# Reading replacements in an antibody Fv against an Actinomycetes protein

The target is an unannotated protein from an Actinomycetes bacterium.

Target sequence: MAIIKSVLPIIQERIAKLSEVPQMVKFLFGETIEIDSESKAKISDDVSKDVLRKSLAALAPLTVWSHDSIDAALRTVLIDEMGLKPRIAFGAVRIAVTGSHISPPLFESMELLGKDRALTRIKNAI

Starting Fv, with its heavy chain (HC) and light chain (LC) each numbered sequentially: VH: DVQLQESGPGLVKPSQSLSLTCSVTGYSITGEVQWNWIRQFPGNKLEWMGYISHVGYTYYNPSLKNRVSITRDTSKNQFFLKLNSVTAEDTARYYCTRDDDGLDYWGQGTLVTVSA VL: DIVMTQSQKFMSTSVGDRVSITCKASQNINNFLAWYQQKPGQSPKLLIYSASTRHTGVPDRFTGSGSGTDFTLTINNMKSEDLADYFCQQDLMATLTFGAGTKLELK

The predicted pose of the binder on its target:
């Protein structure tokens, strides 16, 4: 209940009905995540795997776990250095962390999830 | 139904700035996609100029160096192109596009001629 | 930048033919390739994304194939409305790059 109250401000514009809230935020309630088969196929290619490895390396040393610091670290490595389209870069991370290609805003979701769980999920998706 | 429409002056003098507007209907420019400017030269060559993201982050073609800027007005659902210090080589048809899975929506394009 | 090469600028064809247009990328782009059709006086239109996925509304006679560096757009049972310029585009890097185009003409 407390987690749902914290997430409502970040998902309000993305939901059409209150019945969508449980599925939209299901990823916040477990240590691990199951990635649906459609989404798993989308991150099986070499580029997606490289994205996940580079993301793990960029996020691991962060001492401040906020949506701003997560955004800056991932943008630096995936967009500025790798030069990837944002949809490809952040899409792979979104699937790894939330289990689906559709989720609440990614960096805010990762902030709420916490560093340890976010990194574990990225590592497990590689 | 998503529609994009370019507008702006069709004739620009050398050394001045080219300014164009893309008006978007049927979809919010704050939706999780990228909004691009692409131009097509005489002879049909296509060149990507840059994008503005759904949150306002910009990325530009390095070949245009610091001549290009892209901005937006979310209240009007519009985004804009500015290209500084134009020459005759900037004469082209300018398109705004949406990038989702591919460049799925294009405006009709507007011809901009750079001539003294 | 990733250079996209369409080695044939022009292709002569007839209604009913099977036509194959090729595109080569200067480096591995996996399946991140799109094809566009541009008819005279019109904007480009997305045909294929992810190398082989047809965009909504694109007829079945258009098929895309290939991965890595070598890609093909095939038009089966070519129709007069398919006379157009065709462009490939790498869809991997943020700096998008296009082939120079292939124009289909009647024999």
């Amino acid at each position: 209940m407390a987690i749902i109250k914290s997430v409502l401000p970040i998902i309000q514009e993305r939901i059409a009905k209150l019945s969508e809230v449980p599925q939209m935020v299901k990823f916040l309630f477990g240590e691990t995540i199951e990635i649906d088969s459609e989404s798993k196929a989308k991150i099986s290619d070499d580029v997606s795997k490289d994205v996940l490895r580079k993301s793990l390396a960029a996020l691991a040393p962060l001492t401040v776990w906020s949506h701003d610091s997560i955004d800056a670290a991932l943008r630096t490595v995936l967009i500025d250095e790798m030069g990837l389209k944002p949809r490809i870069a952040f899409g792979a991370v979104r699937i790894a962390v939330t289990g689906s290609h559709i989720s609440p805003p990614l960096f805010e979701s990762m902030e709420l999830l916490g560093k340890d769980r976010a990194l574990t999920r990225i590592k497990n998706a590689i | 139904d998503v529609q994009l429409q370019e507008s702006g002056p069709g004739l620009v003098k050398p050394s001045q700035s080219l300014s164009l507007t893309c008006s978007v209907t049927g979809y919010s420019i704050t939706g999780e996609v990228q909004w691009n400017w692409i131009r097509q030269f005489p002879g049909n060559k296509l060149e990507w100029m840059g994008y503005i993201s759904h949150v306002g982050y910009t990325y530009y073609n390095p070949s245009l160096k610091n001549r290009v800027s892209i901005t937006r007005d979310t209240s009007k659902n519009q985004f804009f192109l500015k290209l500084n210090s134009v020459t005759a080589e900037d004469t082209a048809r300018y398109y705004c596009t949406r990038d989702d899975d591919g460049l799925d929506y294009w405006g009709q394009g507007t011809l901009v001629t750079v001539s003294a | 930048d990733i250079v996209m090469t369409q080695s044939q600028k022009f292709m002569s064809t007839s209604v009913g033919d099977r036509v194959s247009i090729t595109c080569k990328a200067s480096q591995n782009i996996n399946n991140f390739l799109a094809w566009y059709q541009q008819k005279p006086g019109q904007s480009p239109k997305l045909l294929i994304y992810s190398a082989s996925t047809r965009h909504t509304g694109v007829p079945d006679r258009f098929t895309g194939s290939g991965s890595g560096t070598d890609f093909t757009l095939t038009i089966n049972n070519m129709k007069s409305e398919d006379l157009a310029d065709y462009f490939c585009q790498q869809d991997l890097m943020a700096t998008l790059t296009f082939g120079a185009g292939t124009k289909l003409e009647l024999k």

Every structure and binding outcome here is a computer prediction, and none has been measured.

## HC p.Gly102Ala

HC Gly102, in CDR-H3, has no lasting contact with the target. In the computational model, does alanine here tighten or loosen the complex?

It loosens the modelled complex, so the starting design remains the running best. Alanine makes no lasting contact either, but the binder shifts and HC Asp100 loses its backbone hydrogen bond to target Arg87. Glycine may permit a loop shape that positions this nearby residue.

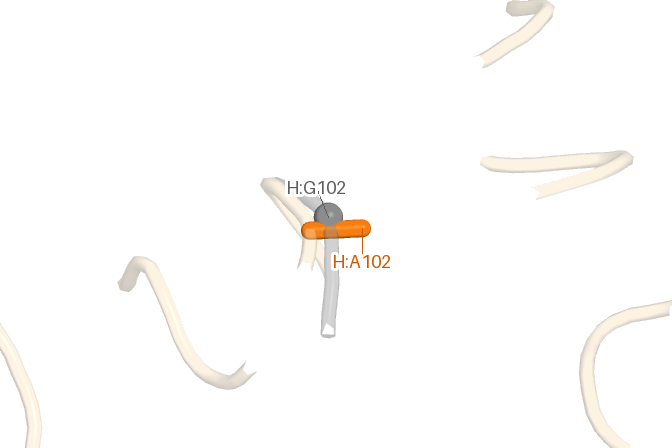
HC p.Gly102Ala, with the old binder laid onto the new pose, the old side chain gray and the new one orange; target residues, otherwise blue, are too distant to appear. Each close-up shows one of several predicted models, with close polar atoms joined by dashes; only those that persist from model to model count as bonds in the text.

## HC p.Glu32Gly + HC p.Asp100Asn

HC Glu32, in CDR-H1, rests against target Arg14 and forms salt bridges with it and target Arg94. HC Asp100, in CDR-H3, hydrogen-bonds through its backbone to target Arg87. Could glycine and asparagine, respectively, boost affinity?

No, predicted binding falls, and the pair is dropped. HC Asn100 keeps the backbone bond, while HC Gly32 has no stable partner. The lost salt bridges are a likely cause, though this variant does not separate the replacements.

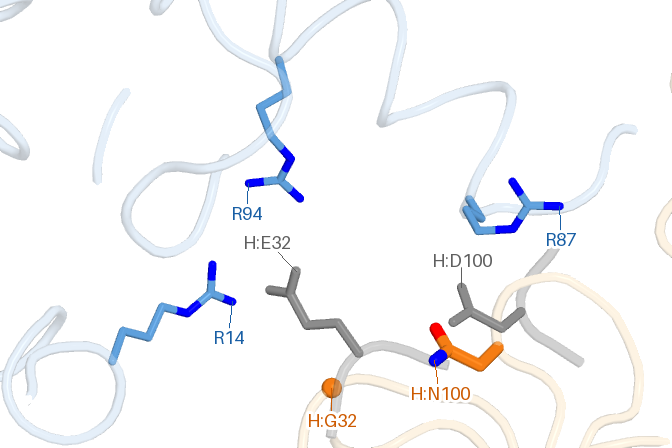
HC p.Glu32Gly + HC p.Asp100Asn, with target Arg14, Arg87 and Arg94.

## HC p.Glu32Gln + HC p.Asp99Asn

HC Glu32 pairs with target Arg14 and Arg94, and HC Asp99 in CDR-H3 forms a salt bridge with target Lys85. Does turning both acids into amides hurt binding?

Yes, it hurts predicted binding severely, and the running best stands. The model cannot place this variant reliably, so its contacts are unknown. Because the amides roughly preserve size, the loss of negative charge is the probable cause.

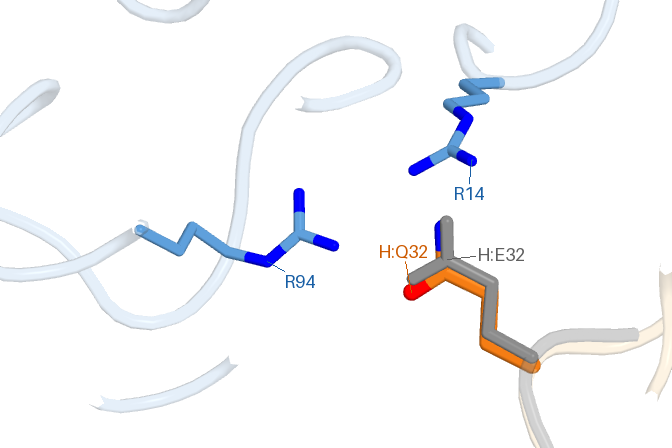
HC p.Glu32Gln, with the variant laid onto the earlier pose beside target Arg14 and Arg94.

## LC p.Phe32Leu + LC p.Leu92Gln

LC Phe32, in CDR-L1, lies against target Ile88. LC Leu92, in CDR-L3, touches target Val47 and Leu84 and shares a backbone hydrogen bond with target Lys85. Do leucine and glutamine, respectively, tighten or loosen the modelled complex?

They loosen it in the model and are not kept. No dependable binding arrangement emerges. Polar glutamine may suit this hydrophobic patch poorly, though the loss of the aromatic ring could also contribute.

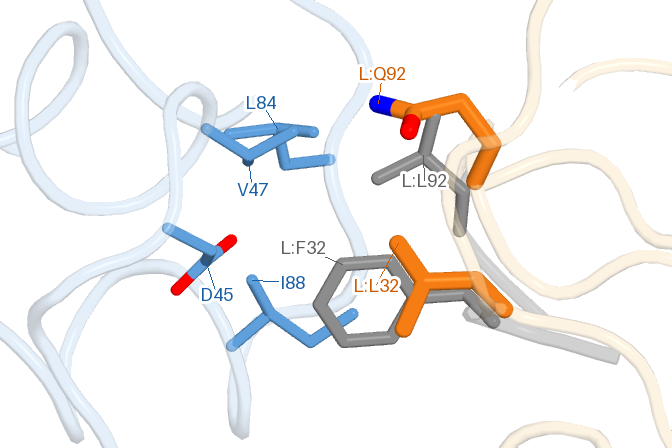
LC p.Phe32Leu + LC p.Leu92Gln, overlaid on the earlier pose with target Asp45, Val47, Leu84 and Ile88.

## LC p.Asp91His

LC Asp91, in CDR-L3, sits against target Lys85 and forms salt bridges with it and target Arg87. Could histidine here strengthen binding?

No, binding is predicted to drop sharply, so aspartate stays. The variant's position on the target is uncertain. Histidine is bulkier and never acidic in the way aspartate is, so it probably cannot balance these positive side chains.

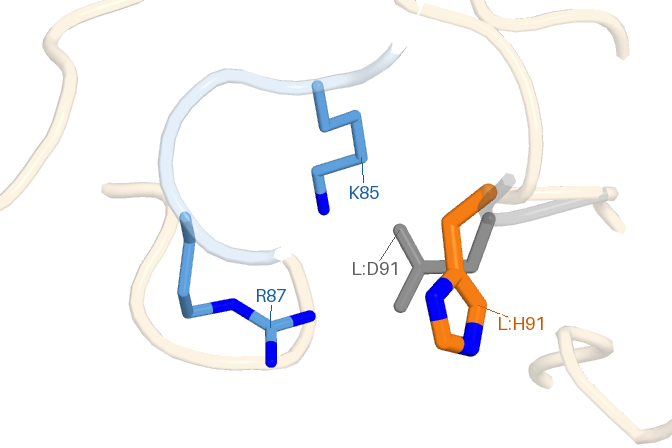
LC p.Asp91His, overlaid on the earlier pose with target Lys85 and Arg87.

## HC p.Asp99Pro

HC Asp99 reaches from CDR-H3 to pair its charge with target Lys85. Does proline at this position hurt binding?

Yes, the predicted loss is large, and the running best is unchanged. The model settles on no trustworthy complex. Proline removes the charge and constrains the backbone, and either effect could be responsible.

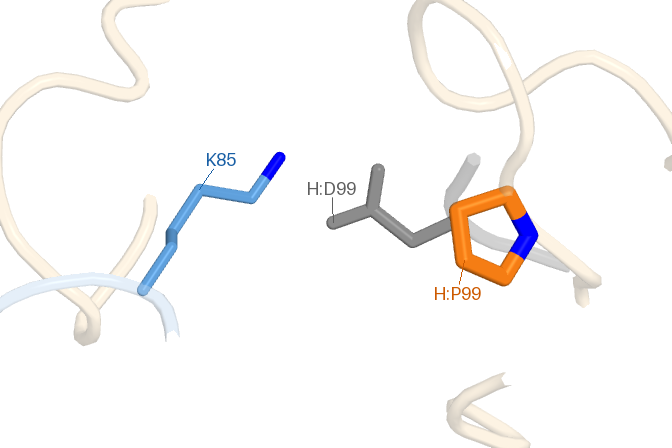
HC p.Asp99Pro, overlaid on the earlier pose with target Lys85.

## LC p.Ala94Ser

LC Ala94, in CDR-L3, makes a backbone-to-backbone hydrogen bond with target Gly83. In the model, does serine tighten or loosen the complex?

It tightens the modelled complex, and this variant becomes the running best. Serine retains the bond to target Gly83 and adds a hydrogen bond to the backbone of target Leu84. Its small hydroxyl group seems to reach an available backbone partner without disturbing the existing pairing.

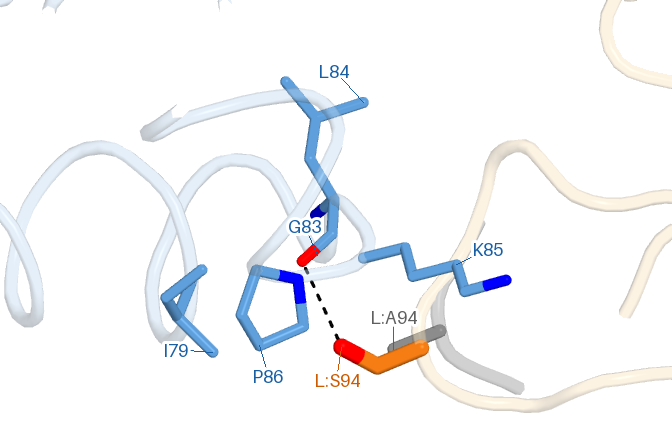
LC p.Ala94Ser, with target Ile79, Gly83, Leu84, Lys85 and Pro86.

## HC p.Tyr59Phe + LC p.Ser94Asp

In the running best, HC Tyr59 of CDR-H2 hydrogen-bonds to target Arg75 and touches target Ile79. LC Ser94 bonds to the target backbone at Gly83 and Leu84. Could phenylalanine and aspartate, respectively, boost affinity?

No, predicted affinity falls steeply, and neither is carried forward. There is no reliable structure to inspect. Phenylalanine lacks tyrosine's hydrogen-bonding hydroxyl, and aspartate may press a charge against backbone carbonyls, but their effects cannot be separated.

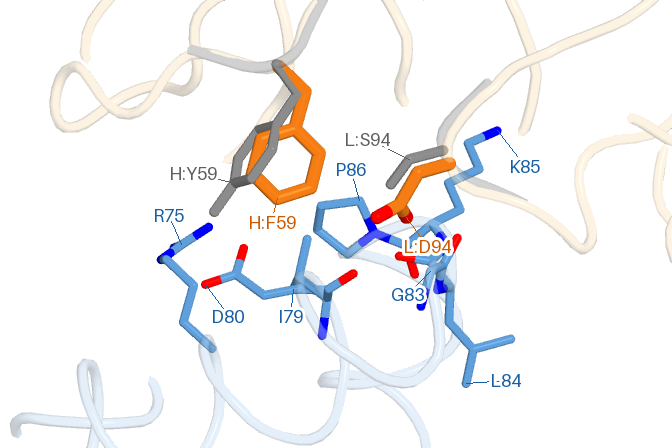
HC p.Tyr59Phe + LC p.Ser94Asp, overlaid on the earlier pose with target residues including Arg75, Ile79, Gly83 and Leu84.

## HC p.Asp99Tyr + LC p.Asn30Tyr

HC Asp99 forms its salt bridge with target Lys85, while LC Asn30 in CDR-L1 hydrogen-bonds to target Asp46. Does tyrosine at both positions hurt binding?

Yes, computed binding is far weaker, so the pair is discarded. The model finds no convincing placement. The result fits the other variants that remove the acid at HC position 99, although a bulky ring at LC position 30 may add its own cost.

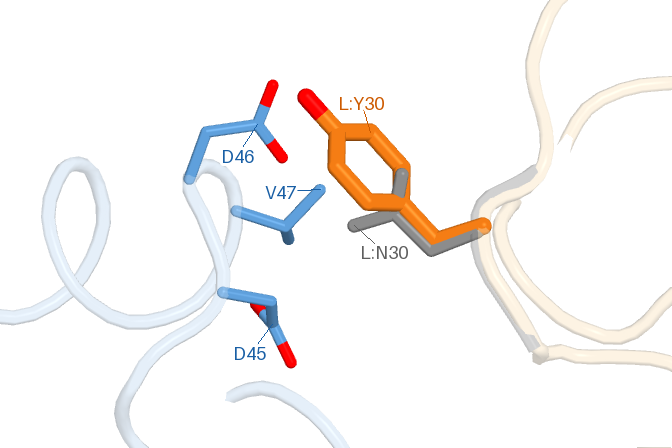
LC p.Asn30Tyr, with the variant laid onto the earlier pose beside target Asp45, Asp46 and Val47.

## HC p.Glu32Gly

HC Glu32 still forms salt bridges with target Arg14 and Arg94. Does glycine here, on its own, tighten or loosen the modelled complex?

It loosens the modelled complex greatly, and glutamate stays. Glycine holds no lasting contact, and the binder adopts a different pose, suggesting that the acid helps orient it. The earlier pair containing this replacement loses less, but the two variants differ at both HC position 100 and LC position 94, so the reason is unclear.

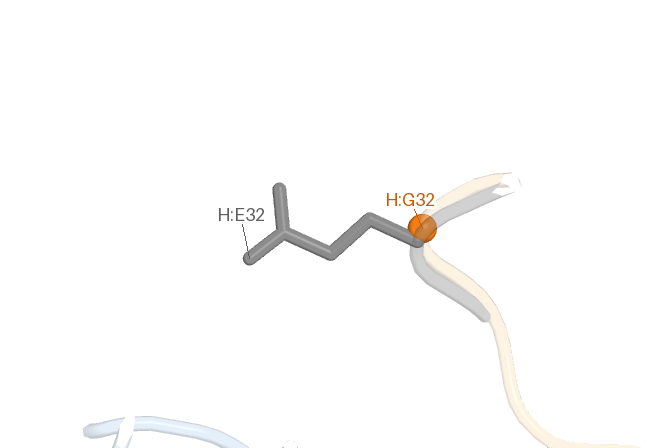
HC p.Glu32Gly, with the old binder laid onto the new pose and no target residue near enough to draw.

## HC p.Asp99Tyr + LC p.Asp91Tyr

HC Asp99 and LC Asp91 both form salt bridges with target Lys85, and LC Asp91 also lies against it. Could a tyrosine in place of each boost binding?

No, binding is expected to be much weaker, and the running best holds. The predicted structure is too uncertain to give contacts. Aromatic rings can interact favorably with lysine, but here they appear to be poor substitutes for compact negative partners.

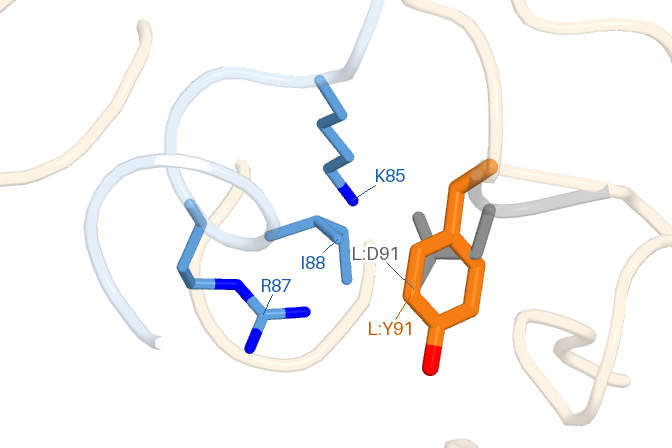
LC p.Asp91Tyr, with the variant laid onto the earlier pose beside target Lys85, Arg87 and Ile88.

## HC p.Gln34Leu + LC p.Phe32Ile

HC Gln34, in CDR-H1, touches target Pro86, and LC Phe32 touches target Ile88. Do leucine and isoleucine, respectively, hurt binding?

No, they help predicted binding, and both join LC Ser94 in the running best. HC Leu34 nestles against target Lys85 as well as Pro86, and LC Ile32 keeps the contact with target Ile88. Elsewhere, HC Tyr57 gains a hydrogen bond to target Asp80, and LC Asn30 gains one to target Asp45. Aliphatic side chains plausibly fit the proline ring, lysine stem and isoleucine well, but neither replacement can be credited alone.

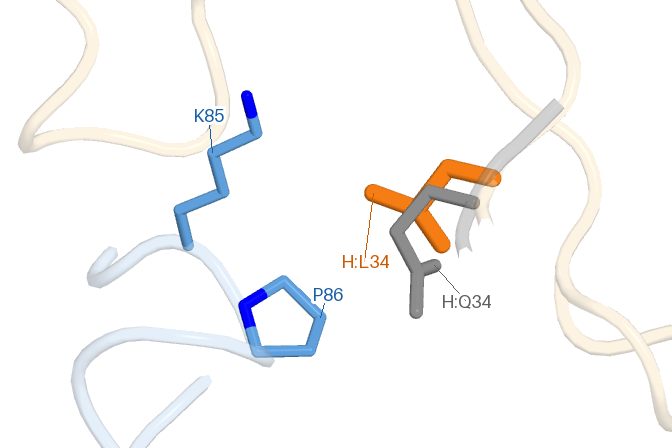
HC p.Gln34Leu, with target Lys85 and Pro86.

## HC p.Gly31Asn + HC p.Ser53Asp

Neither HC Gly31 in CDR-H1 nor HC Ser53 in CDR-H2 touches the target consistently. In the model, do asparagine and aspartate, respectively, tighten or loosen the complex?

They tighten the modelled complex, and both enter the running best. HC Asp53 forms a salt bridge with Arg75 on a target helix, while HC Asn31 finds no regular partner. The new charge pair is the likelier explanation, though an indirect effect of asparagine remains possible.

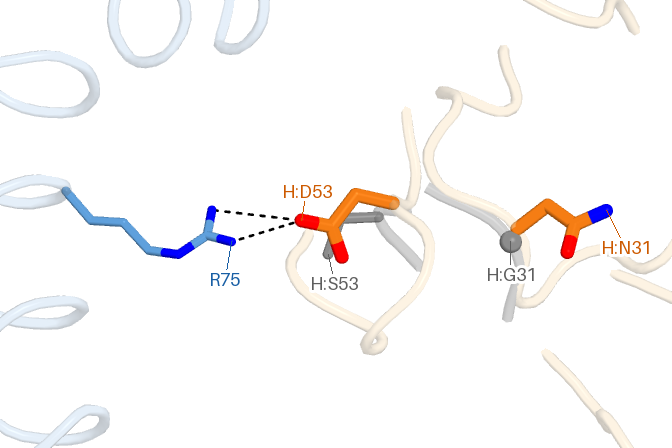
HC p.Gly31Asn + HC p.Ser53Asp, with target Arg75.

## LC p.Met93Phe

LC Met93, in CDR-L3, lies along target loop residues Gly83 and Leu84. Could phenylalanine boost affinity?

No, predicted binding stays about level, and methionine is retained. The ring touches target Leu84 but not Gly83, while LC Leu92 gains contact with target Ile88. These changes may roughly cancel.

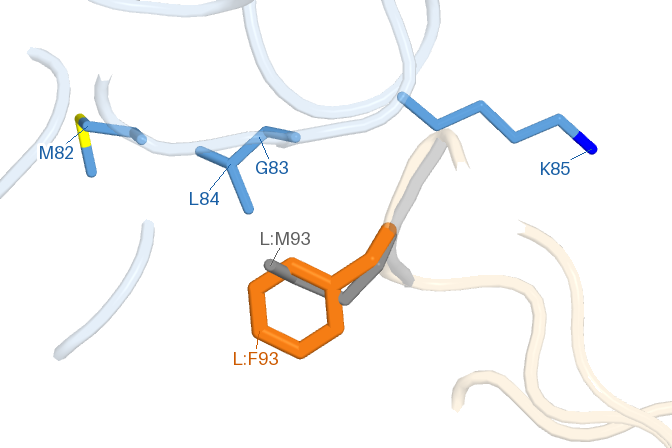
LC p.Met93Phe, with target Met82, Gly83, Leu84 and Lys85.

## HC p.Leu34Tyr

HC Leu34 rests against target Lys85 and Pro86. Does tyrosine here hurt binding?

Yes, it hurts predicted binding, so leucine stays. Tyrosine keeps those contacts, reaches target Arg87 and hydrogen-bonds to its backbone, so the contacts do not explain the loss. The larger ring may bring crowding or a cost for burying its hydroxyl.

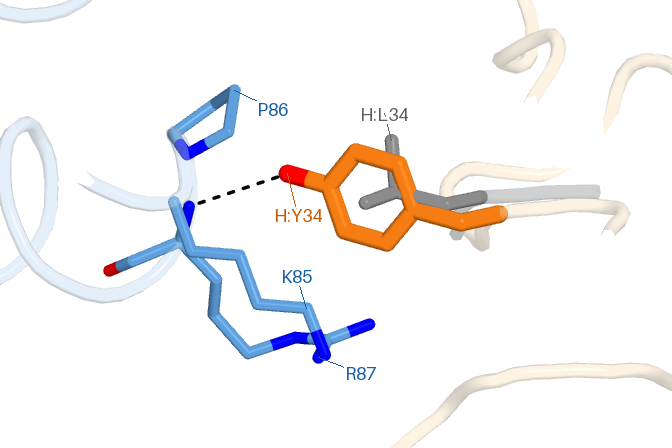
HC p.Leu34Tyr, with target Lys85, Pro86 and Arg87.

## What this target wants from a binder

The overall best carries HC p.Gly31Asn + HC p.Gln34Leu + HC p.Ser53Asp + LC p.Phe32Ile + LC p.Ala94Ser. It is predicted to bind far better than the starting design, and its interface is modelled with confidence.

Its sequence: VH: DVQLQESGPGLVKPSQSLSLTCSVTGYSITNEVLWNWIRQFPGNKLEWMGYIDHVGYTYYNPSLKNRVSITRDTSKNQFFLKLNSVTAEDTARYYCTRDDDGLDYWGQGTLVTVSA VL: DIVMTQSQKFMSTSVGDRVSITCKASQNINNILAWYQQKPGQSPKLLIYSASTRHTGVPDRFTGSGSGTDFTLTINNMKSEDLADYFCQQDLMSTLTFGAGTKLELK

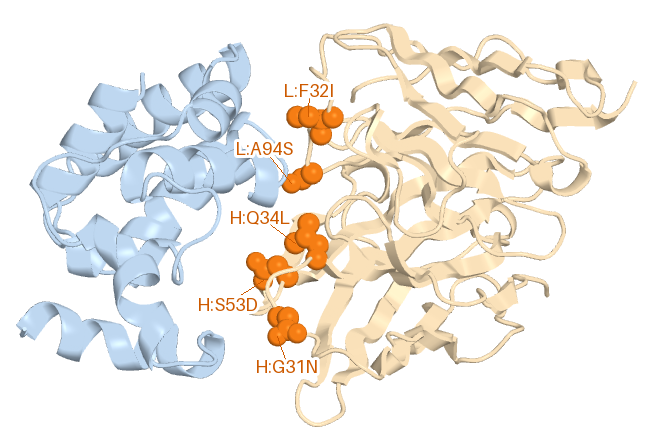
The whole final complex, with the target pale blue, the binder pale orange and side chains that differ from the start as orange spheres.

The predictions favor acids facing the target's basic residues. HC Asp99 and LC Asp91 meet target Lys85, HC Glu32 meets target Arg94, and HC Asp53 meets target Arg75. HC Asp101 pairs with target Arg87, although no variant tests it.

They also favor medium-sized aliphatic side chains around these charges: leucine at HC position 34 against target Lys85 and Pro86, isoleucine at LC position 32 against target Ile88, and leucine at LC position 92 against target Leu84. Much of this evidence comes from paired replacements. LC position 93 accepts methionine or phenylalanine about equally.

Along the target loop from Gly83 to Lys85, the favored design pairs backbone with backbone through LC Leu92 and LC Ser94, whose small hydroxyl adds a further bond. HC Tyr57 and HC Tyr59 cover target Ile79 nearby.

The predictions argue against removing the acids at HC positions 32 and 99 or LC position 91, and against alanine at HC position 102, where glycine seems to matter without touching the target. They also disfavor aspartate at LC position 94 combined with phenylalanine at HC position 59, as well as tyrosine at HC position 34, where added contacts come with weaker predicted binding.